# Side-chain chemistry at a nanobody interface with a mobilization protein

The site on this mobilization protein, from the Terrabacteria group, poses a problem of mixed chemistry. Its helices display aliphatic side chains among glutamates and lysines, so a binder must cover nonpolar surface while leaving nearby charges with water or a polar partner. All structures and outcomes here are computed estimates of interface quality, and none has been tested by experiment.

Target sequence: MDQGRSQDNKGLENERRINHLVNLVERSTRTERHLEEHSDISSSENIEHAKQVQRERKDQIENLKNIIAYGDNNSKEKHMKNTEKRFLYAEGYLNNNAHRMDNETFKNAKEKQEHRKEQLDSYR

Starting nanobody: QLQLVESGGGLVQAGGSMRLSCAASGSANIFLSGWHRQAPGKQRELVAAIIFEGTHYDDSVKGRFTISRDNTKNTVYLQMNSLKVEDTAVYYCARVVETPNFRYYWGQGTQVTVSS

Structure prediction before any mutation:
Amino acid sequence: MDQGRSQDNKGLENERRINHLVNLVERSTRTERHLEEHSDISSSENIEHAKQVQRERKDQIENLKNIIAYGDNNSKEKHMKNTEKRFLYAEGYLNNNAHRMDNETFKNAKEKQEHRKEQLDSYR
Amino acid sequence: QLQLVESGGGLVQAGGSMRLSCAASGSANIFLSGWHRQAPGKQRELVAAIIFEGTHYDDSVKGRFTISRDNTKNTVYLQMNSLKVEDTAVYYCARVVETPNFRYYWGQGTQVTVSS
Repeated sequence: MDQGRSQDNKGLENERRINHLVNLVERSTRTERHLEEHSDISSSENIEHAKQVQRERKDQIENLKNIIAYGDNNSKEKHMKNTEKRFLYAEGYLNNNAHRMDNETFKNAKEKQEHRKEQLDSYR
Repeated sequence: QLQLVESGGGLVQAGGSMRLSCAASGSANIFLSGWHRQAPGKQRELVAAIIFEGTHYDDSVKGRFTISRDNTKNTVYLQMNSLKVEDTAVYYCARVVETPNFRYYWGQGTQVTVSS
């Protein structure tokens, strides 16, 4: 009986996902061209930041691509992998930068990491 | 390396129809084929796209424009019906290539002018 309502919501979500995917690919292309043209004159920290942003965009694009092509069920493994990647990146950031963070910012980041950990554990 | 060759475009009266074509050459894993347009003084915006077996249209063109493809010719078409003056723009063929990173490729653009 509620099958029609779920189908309508899925269609609207896919339109939003397609718009989001296009925006991400356009941003990815612009940043990649910028890196190709300016990497020899930019600071190493700016280059590494841009590369980190590009890695996150690539993961988001892959996830959106899989959901659009195969639906949410096939993206479950991809979501787990993306969560794991974010967990590892944020853990590394905290290890390198905790000494420069105020206590509230650090606590909020650790709580976010605990949430990601719980999500990853739920896939076992 | 992907090269895109656009054809079609020109002048048409409001209410008329026009078909744009875009042939791709080169070896690439294409997962999105589409059309963008840029009106004078505005930013480039997505008009229509094919992603895998699905199509997507901007709200302003739904019901009037149809995107399609011929995989044997590696060509994508945009059939534009019931054209309005506000459809006047440079239309760009676009493809998204997956490897090694996601990247847009664009054609040179073709002018579509809709007169009242």

Numbering runs sequentially along each chain and follows no antibody scheme. Substitutions are always in the binder, whose three recognition loops are CDR1, CDR2 and CDR3. The starting design is the first running best.

1. In p.Phe52Leu + p.Glu98Leu, leucines replace a CDR2 ring that lies against target Lys65 and Ala69 and a CDR3 acid that pairs with the same lysine, close to the like charge of target Glu62. Predicted affinity decreases. The candidate has no reliable modelled placement, so the loss of the ring or the salt bridge is only a possible cause.

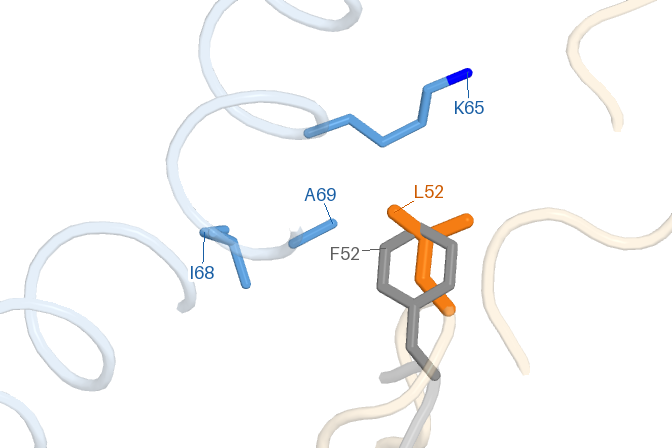
The p.Phe52Leu site, with the old side chain gray, the new one orange, and target Lys65, Ile68 and Ala69 blue. Throughout, dashed lines are the polar contacts of just the one model drawn; some don't hold up in repeat predictions, and the text doesn't count them.

2. The candidate p.Glu53Ser + p.Glu98Leu + p.Thr99Asp again removes the salt bridge to target Lys65 and changes two residues, Glu53 and Thr99, that lack lasting contacts. It is computed to be unfavorable, and its geometry is uncertain. Leu98 is common to both candidates so far and may suit its charged surroundings poorly.

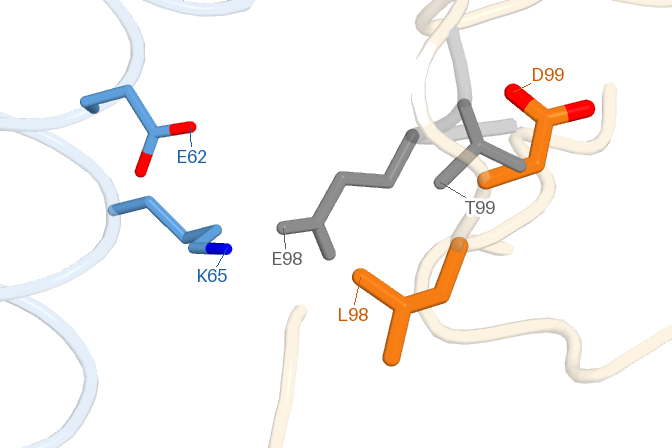
Substitutions p.Glu98Leu + p.Thr99Asp with target Glu62 and Lys65.

3. With p.His56Gln + p.Glu98Trp + p.Asn101Ser, the same acid gives way to a bulky ring. His56 rests on target Ile18, while Asn101 only grazes target Glu32 and Lys58. Predicted affinity decreases, and the start remains the running best. No dependable complex emerges to show which change matters.

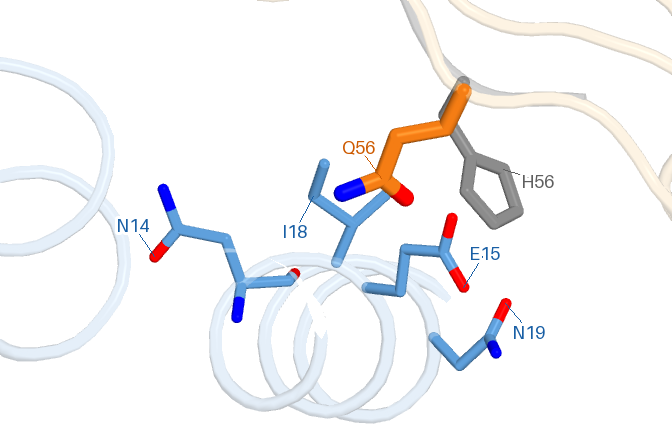
The p.His56Gln site with target Asn14, Glu15, Ile18 and Asn19.

4. The pair p.Phe52Ser + p.Gly54Tyr takes the ring off target Lys65 and Ala69 and adds one where glycine has no regular partner. This is computed to be favorable and becomes the running best. Ser52 only brushes target Ala69 and Tyr70, but Tyr54 covers target Ile18 and Ile68, plausibly burying more nonpolar surface. Elsewhere Asn101 gains a hydrogen bond to target Glu32, while the salt bridges from Lys62 to target Glu15 and from Glu98 to target Lys65 disappear.

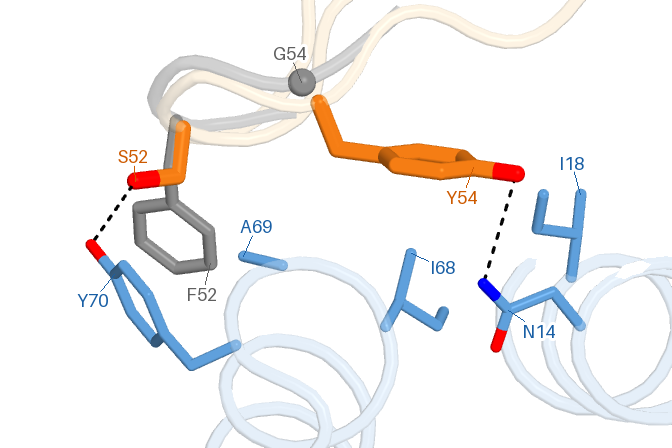
Substitutions p.Phe52Ser + p.Gly54Tyr with target Ile18, Ile68, Ala69 and Tyr70.

5. In CDR3, p.Glu98Phe + p.Phe102Tyr alters an acid now paired with target Lys58 and a ring seated among target Val25, Lys58, Ile61 and Glu62. Predicted affinity decreases sharply. The model cannot place the binder with confidence, but the result fits the idea that hydrophobic residues are poorly accommodated at position 98.

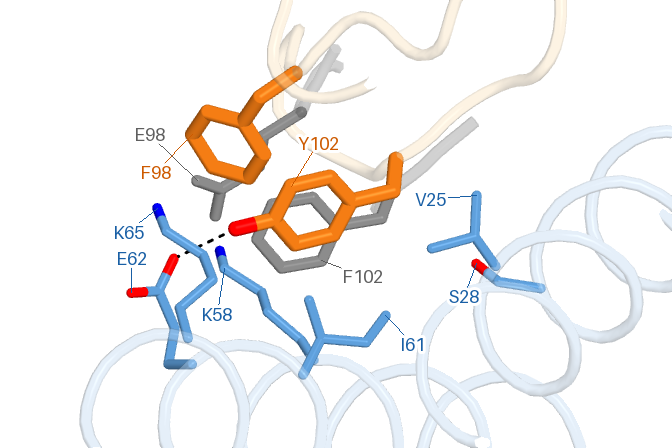
Substitutions p.Glu98Phe + p.Phe102Tyr with target Val25, Lys58, Ile61 and Glu62.

6. The candidate p.Phe31Ile + p.Glu98Asn + p.Phe102Tyr changes those two positions along with CDR1 Phe31, which touches target Leu21, Ile61 and Lys65. Predicted affinity increases, and all three substitutions are carried forward. Ile31 retains only the lysine contact, and Asn98 skims target Lys58 and Glu62. Tyr102 keeps the backbone hydrogen bond to target Ser28 and adds a hydrogen bond to Glu62. Giving that target acid a donor while removing a repelling neighbor is a likely benefit, and Tyr102 alone seems not to explain candidate 5.

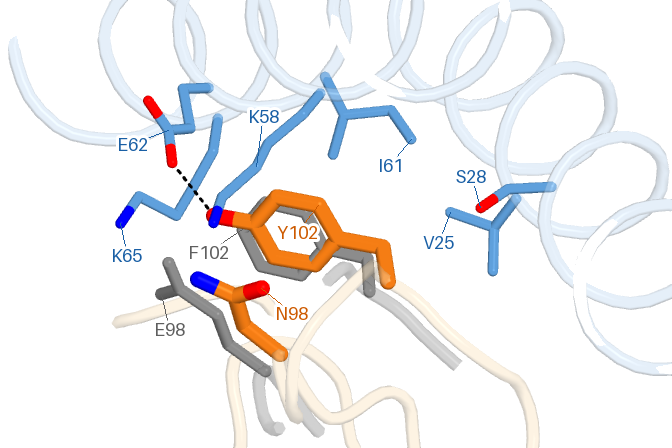
Substitutions p.Glu98Asn + p.Phe102Tyr with target Ser28, Lys58, Glu62 and Lys65.

7. Next, p.Ser52Tyr + p.Asn98His + p.Tyr102Phe enlarges two residues that scarcely reach the target and removes the hydroxyl bonded to target Glu62. The combination is computed to be strongly unfavorable. Tyr52 lies against target Lys65, Ile68 and Ala69, His98 bonds to Glu62, and Phe102 meets target Val25, but Tyr54 leaves target Ile18. The two CDR2 rings may compete for space, although the contacts do not readily explain so large a drop.

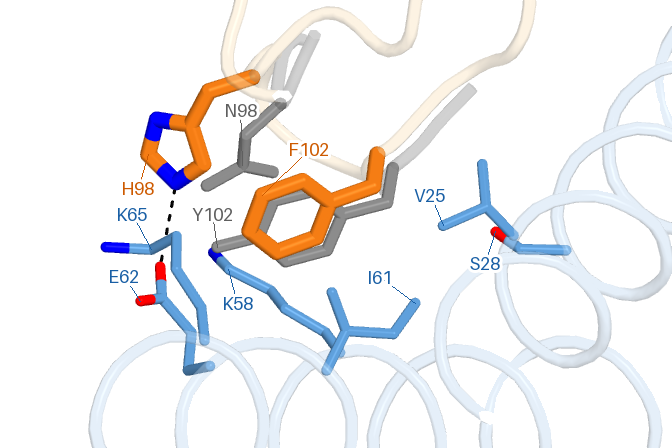
Substitutions p.Asn98His + p.Tyr102Phe with target Val25, Lys58, Ile61 and Glu62.

8. In p.Ile31Val + p.Asn98Lys, the side chain on target Lys65 is shortened, and a cation replaces the amide near target Lys58 and Glu62. Predicted affinity decreases greatly, with no trustworthy bound arrangement. Repulsion from the target's lysines might outweigh attraction to its glutamate.

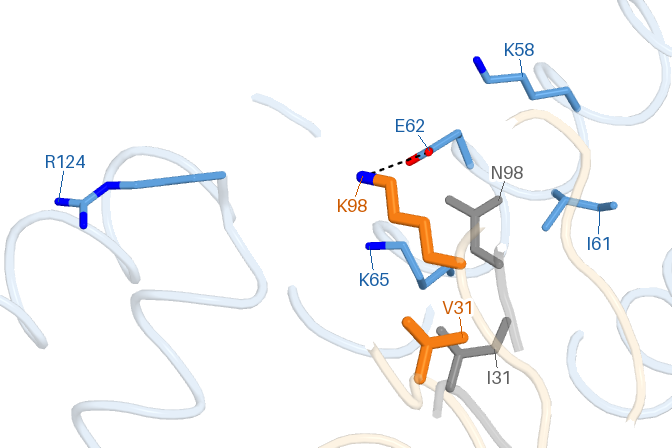
Substitutions p.Ile31Val + p.Asn98Lys with target Lys58, Ile61, Glu62 and Lys65.

9. The pair p.Leu32Glu + p.Pro100Asn replaces a CDR1 leucine at the edge of target Leu21 and a CDR3 proline whose backbone bonds to target Lys58. It is computed to be highly unfavorable, and the new contacts are unresolved. Placing charge beside nonpolar surface and loosening the loop are both plausible costs.

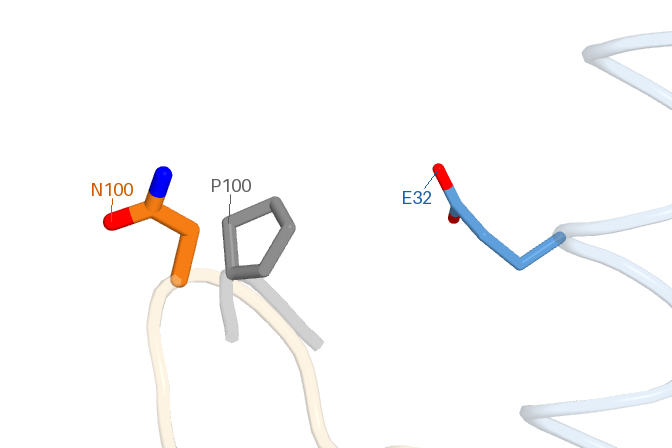
The p.Pro100Asn site with target Glu32.

10. With p.Asn98Thr + p.Arg103Lys, position 98 stays polar and position 103 stays positive. Arg103 leans on target Thr29 and forms a salt bridge with target Glu36, near target Arg33. Predicted affinity decreases steeply, and no convincing complex forms in the model. Arginine's reach may matter, or branched threonine may distort the loop.

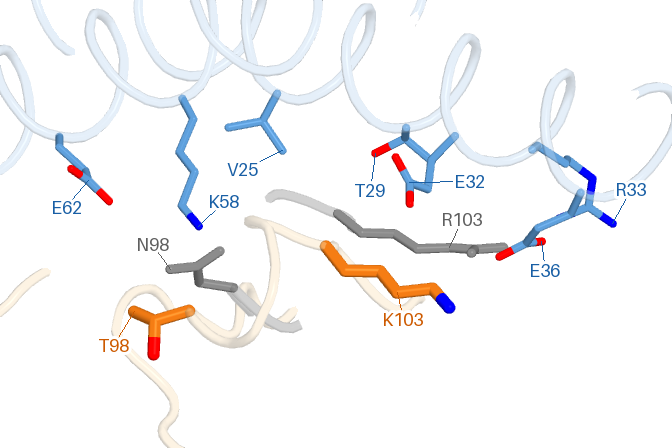
Substitutions p.Asn98Thr + p.Arg103Lys with target Thr29, Arg33, Glu36, Lys58 and Glu62.

11. The candidate p.Ser52Lys + p.His56Ile + p.Val96Ile changes a serine near target Ala69, the histidine on target Ile18 and a CDR3 valine on target Val25. The result is computed to be strongly unfavorable. Without a settled binding geometry, the three effects cannot be separated.

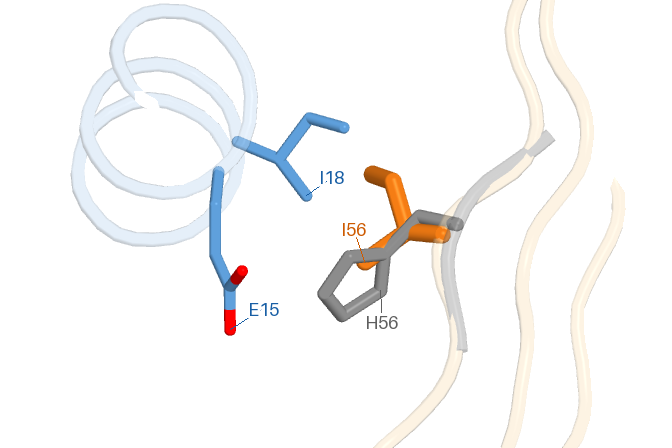
The p.His56Ile site with target Glu15 and Ile18.

12. In p.Tyr54Trp + p.Asn98Ser + p.Tyr102Met, lightly engaged Asn98 changes alongside two tyrosines, one on target Asn14, Ile18 and Ile68, the other on target Lys58, Ile61 and Glu62. Predicted affinity decreases sharply, leaving candidate 6 as the running best. The placement is uncertain, but methionine cannot supply tyrosine's hydrogen bond to Glu62, which may contribute.

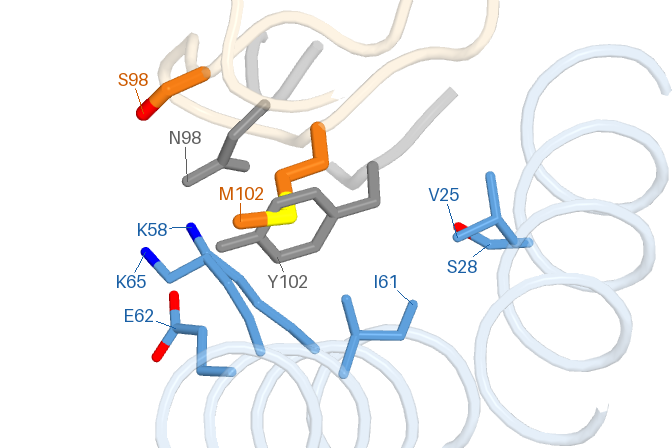
Substitutions p.Asn98Ser + p.Tyr102Met with target Lys58, Ile61 and Glu62.

13. The pair p.Val96Ile + p.Tyr104Met alters two CDR3 residues that share target Val25, with Tyr104 also covering target Val22 and Glu26. Predicted affinity increases, making this the running best. Ile96 extends to target Leu21, while Met104 preserves the tyrosine's contacts, including a backbone hydrogen bond to target Thr29. A closer fit to this aliphatic patch is a reasonable inference. Meanwhile framework Leu46 reaches target Ile18, which Tyr54 leaves as it gains a hydrogen bond to target Asn14.

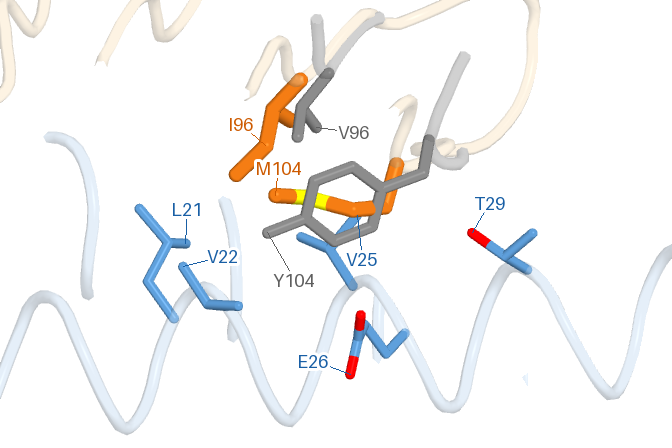
Substitutions p.Val96Ile + p.Tyr104Met with target Leu21, Val22, Val25, Glu26 and Thr29.

14. The candidate p.Asp58Pro + p.Tyr102Arg + p.Arg103Trp removes an acid beside target Glu15, the ring bonded to target Glu62 and the salt bridge to target Glu36. It is computed to be highly unfavorable. The binder shifts, Pro58 and Arg102 find no stable partners, and Trp103 lies on target Gln54, Lys58 and Ile61. Hydrogen bonds from His56, Pro100 and Asn101 vanish, suggesting that the replaced residues help hold the wider interface in register.

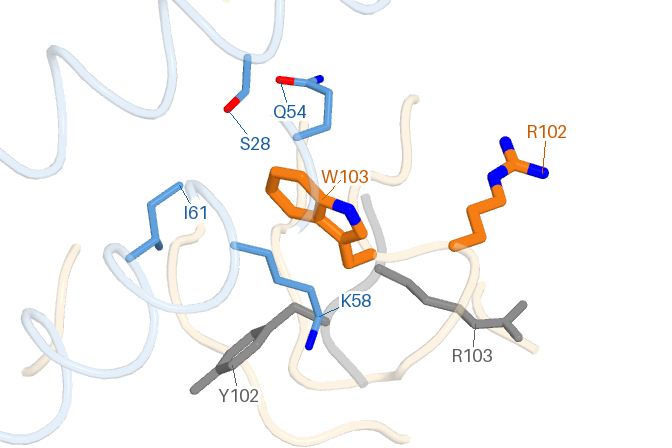
Substitutions p.Tyr102Arg + p.Arg103Trp with target Ser28, Gln54, Lys58 and Ile61.

15. With p.Ile51Leu + p.Asn101Arg, the changes fall on a CDR2 residue spanning target Ile18 and Ile68 and on the amide bonded to target Glu32. Predicted affinity decreases. Leu51 additionally reaches target Lys65 and Ala69, and Arg101 forms a salt bridge with Glu32, but Tyr54 and His56 lose their hydrogen bonds to target Asn14 and Glu15. Those losses may outweigh the local gains.

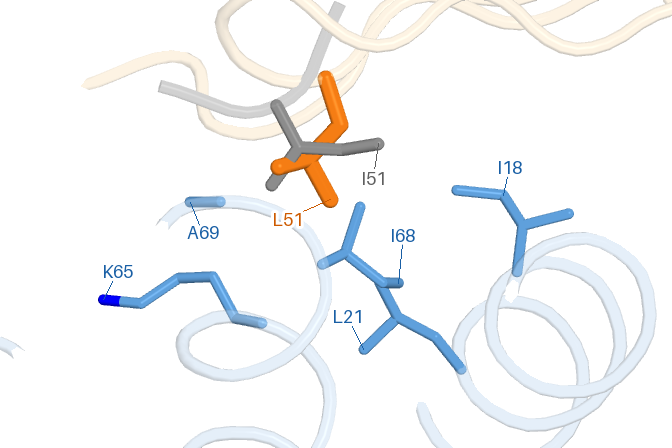
The p.Ile51Leu site with target Ile18, Lys65, Ile68 and Ala69.

16. In p.Ile31Asp + p.Ile96Tyr + p.Arg103Tyr, the outgoing residues contact target Lys65, the Leu21 and Val25 patch, and Glu36, respectively. The set is computed to be strongly unfavorable. Asp31 pairs with the lysine, Tyr96 sits on target Val22 and Val25, and Tyr103 bonds to target Arg33. These contacts apparently cannot repay the loss of the Glu36 salt bridge, the His56 bond to target Glu15 and the Leu46 contact with target Ile18.

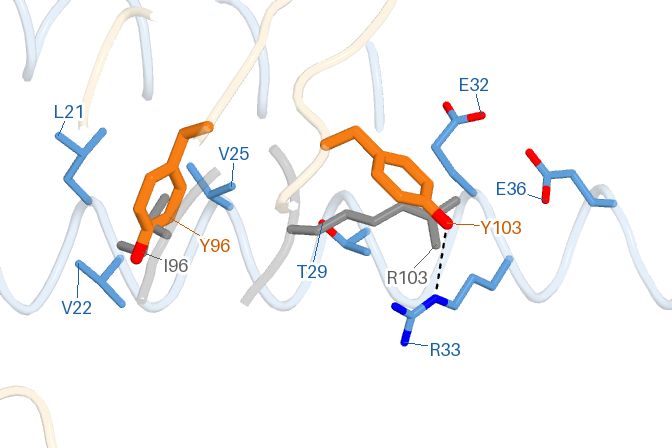
Substitutions p.Ile96Tyr + p.Arg103Tyr with target Leu21, Val22, Val25, Arg33 and Glu36.

17. The pair p.His56Met + p.Met104Thr replaces the histidine bonded to target Glu15 and shortens the side chain across target Val22, Val25 and Glu26. Predicted affinity decreases greatly, and the binder moves. Met56 still touches target Glu15 and Ile18 but lacks the hydrogen bond, while Thr104 hardly reaches target Val25 and Thr29. Losing a polar anchor and nonpolar coverage together probably accounts for the drop.

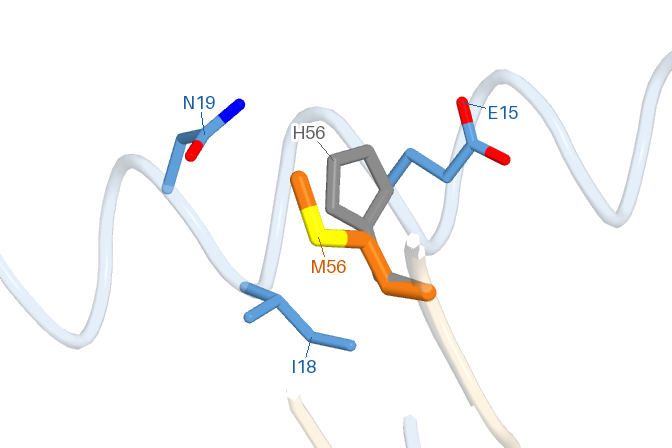
The p.His56Met site with target Glu15, Ile18 and Asn19.

18. The candidate p.Ile31Phe + p.Ile96Val + p.Asn101Val restores two starting residues, where isoleucines touch target Lys65, Leu21 and Val25, and removes the amide bonded to target Glu32. It is computed to be unfavorable. Phe31 regains target Leu21 and Ile61, but Val96 loses Leu21, Val101 meets Glu32 without a hydrogen bond, and Tyr54 loses its bond to target Asn14. The larger ring seems insufficient compensation.

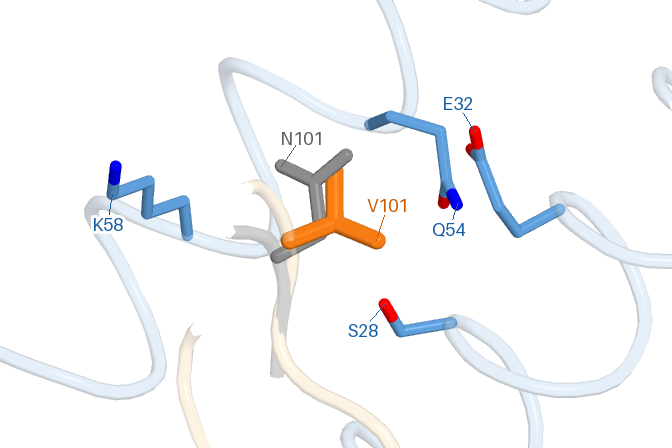
The p.Asn101Val site with target Ser28, Glu32, Gln54 and Lys58.

The best design overall is candidate 13, which differs from the start by p.Phe31Ile + p.Phe52Ser + p.Gly54Tyr + p.Val96Ile + p.Glu98Asn + p.Phe102Tyr + p.Tyr104Met. Its predicted interface is far better than that of the start and is modelled with moderate confidence.

Final sequence: QLQLVESGGGLVQAGGSMRLSCAASGSANIILSGWHRQAPGKQRELVAAIISEYTHYDDSVKGRFTISRDNTKNTVYLQMNSLKVEDTAVYYCARIVNTPNYRMYWGQGTQVTVSS

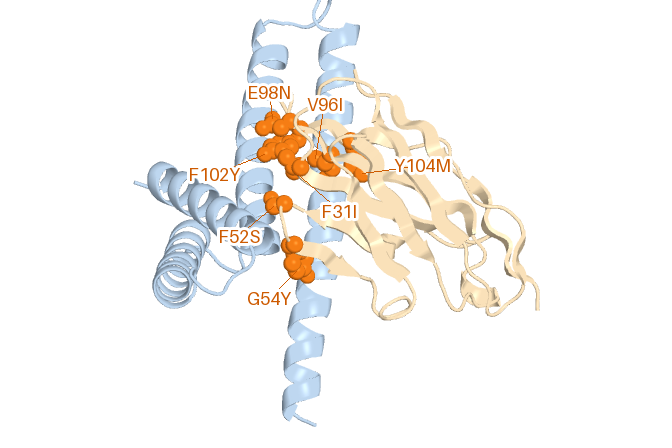
The whole final complex, with the target pale blue, the binder pale orange and the side chains that differ from the start as orange spheres.

For this target, the predictions favor nonpolar coverage bordered by specific polar partners. Aliphatic Ile96 and flexible Met104 cover target Leu21, Val22 and Val25, while Leu46, Ile51 and Tyr54 together cover target Ile18 and Ile68. Tyrosines at 54 and 102 combine packing with hydrogen bonds to target Asn14 and Glu62. Other target acids are met by donors or cations: Glu15 by His56, Glu32 by Asn101, Glu36 by Arg103, and Glu26 by framework Arg44 and Trp106.

The predictions also favor isoleucine at binder position 31, a small residue at 52 beside Tyr54, proline at 100 and asparagine at 98, where even serine and threonine appear only in poorer candidates. They disfavor combinations that put hydrophobic bulk or positive charge at 98, shorten 104 to threonine, replace His56 or Arg103, or gain a salt bridge at the expense of existing hydrogen bonds. Because every candidate carries several substitutions, each single-position preference remains an inference.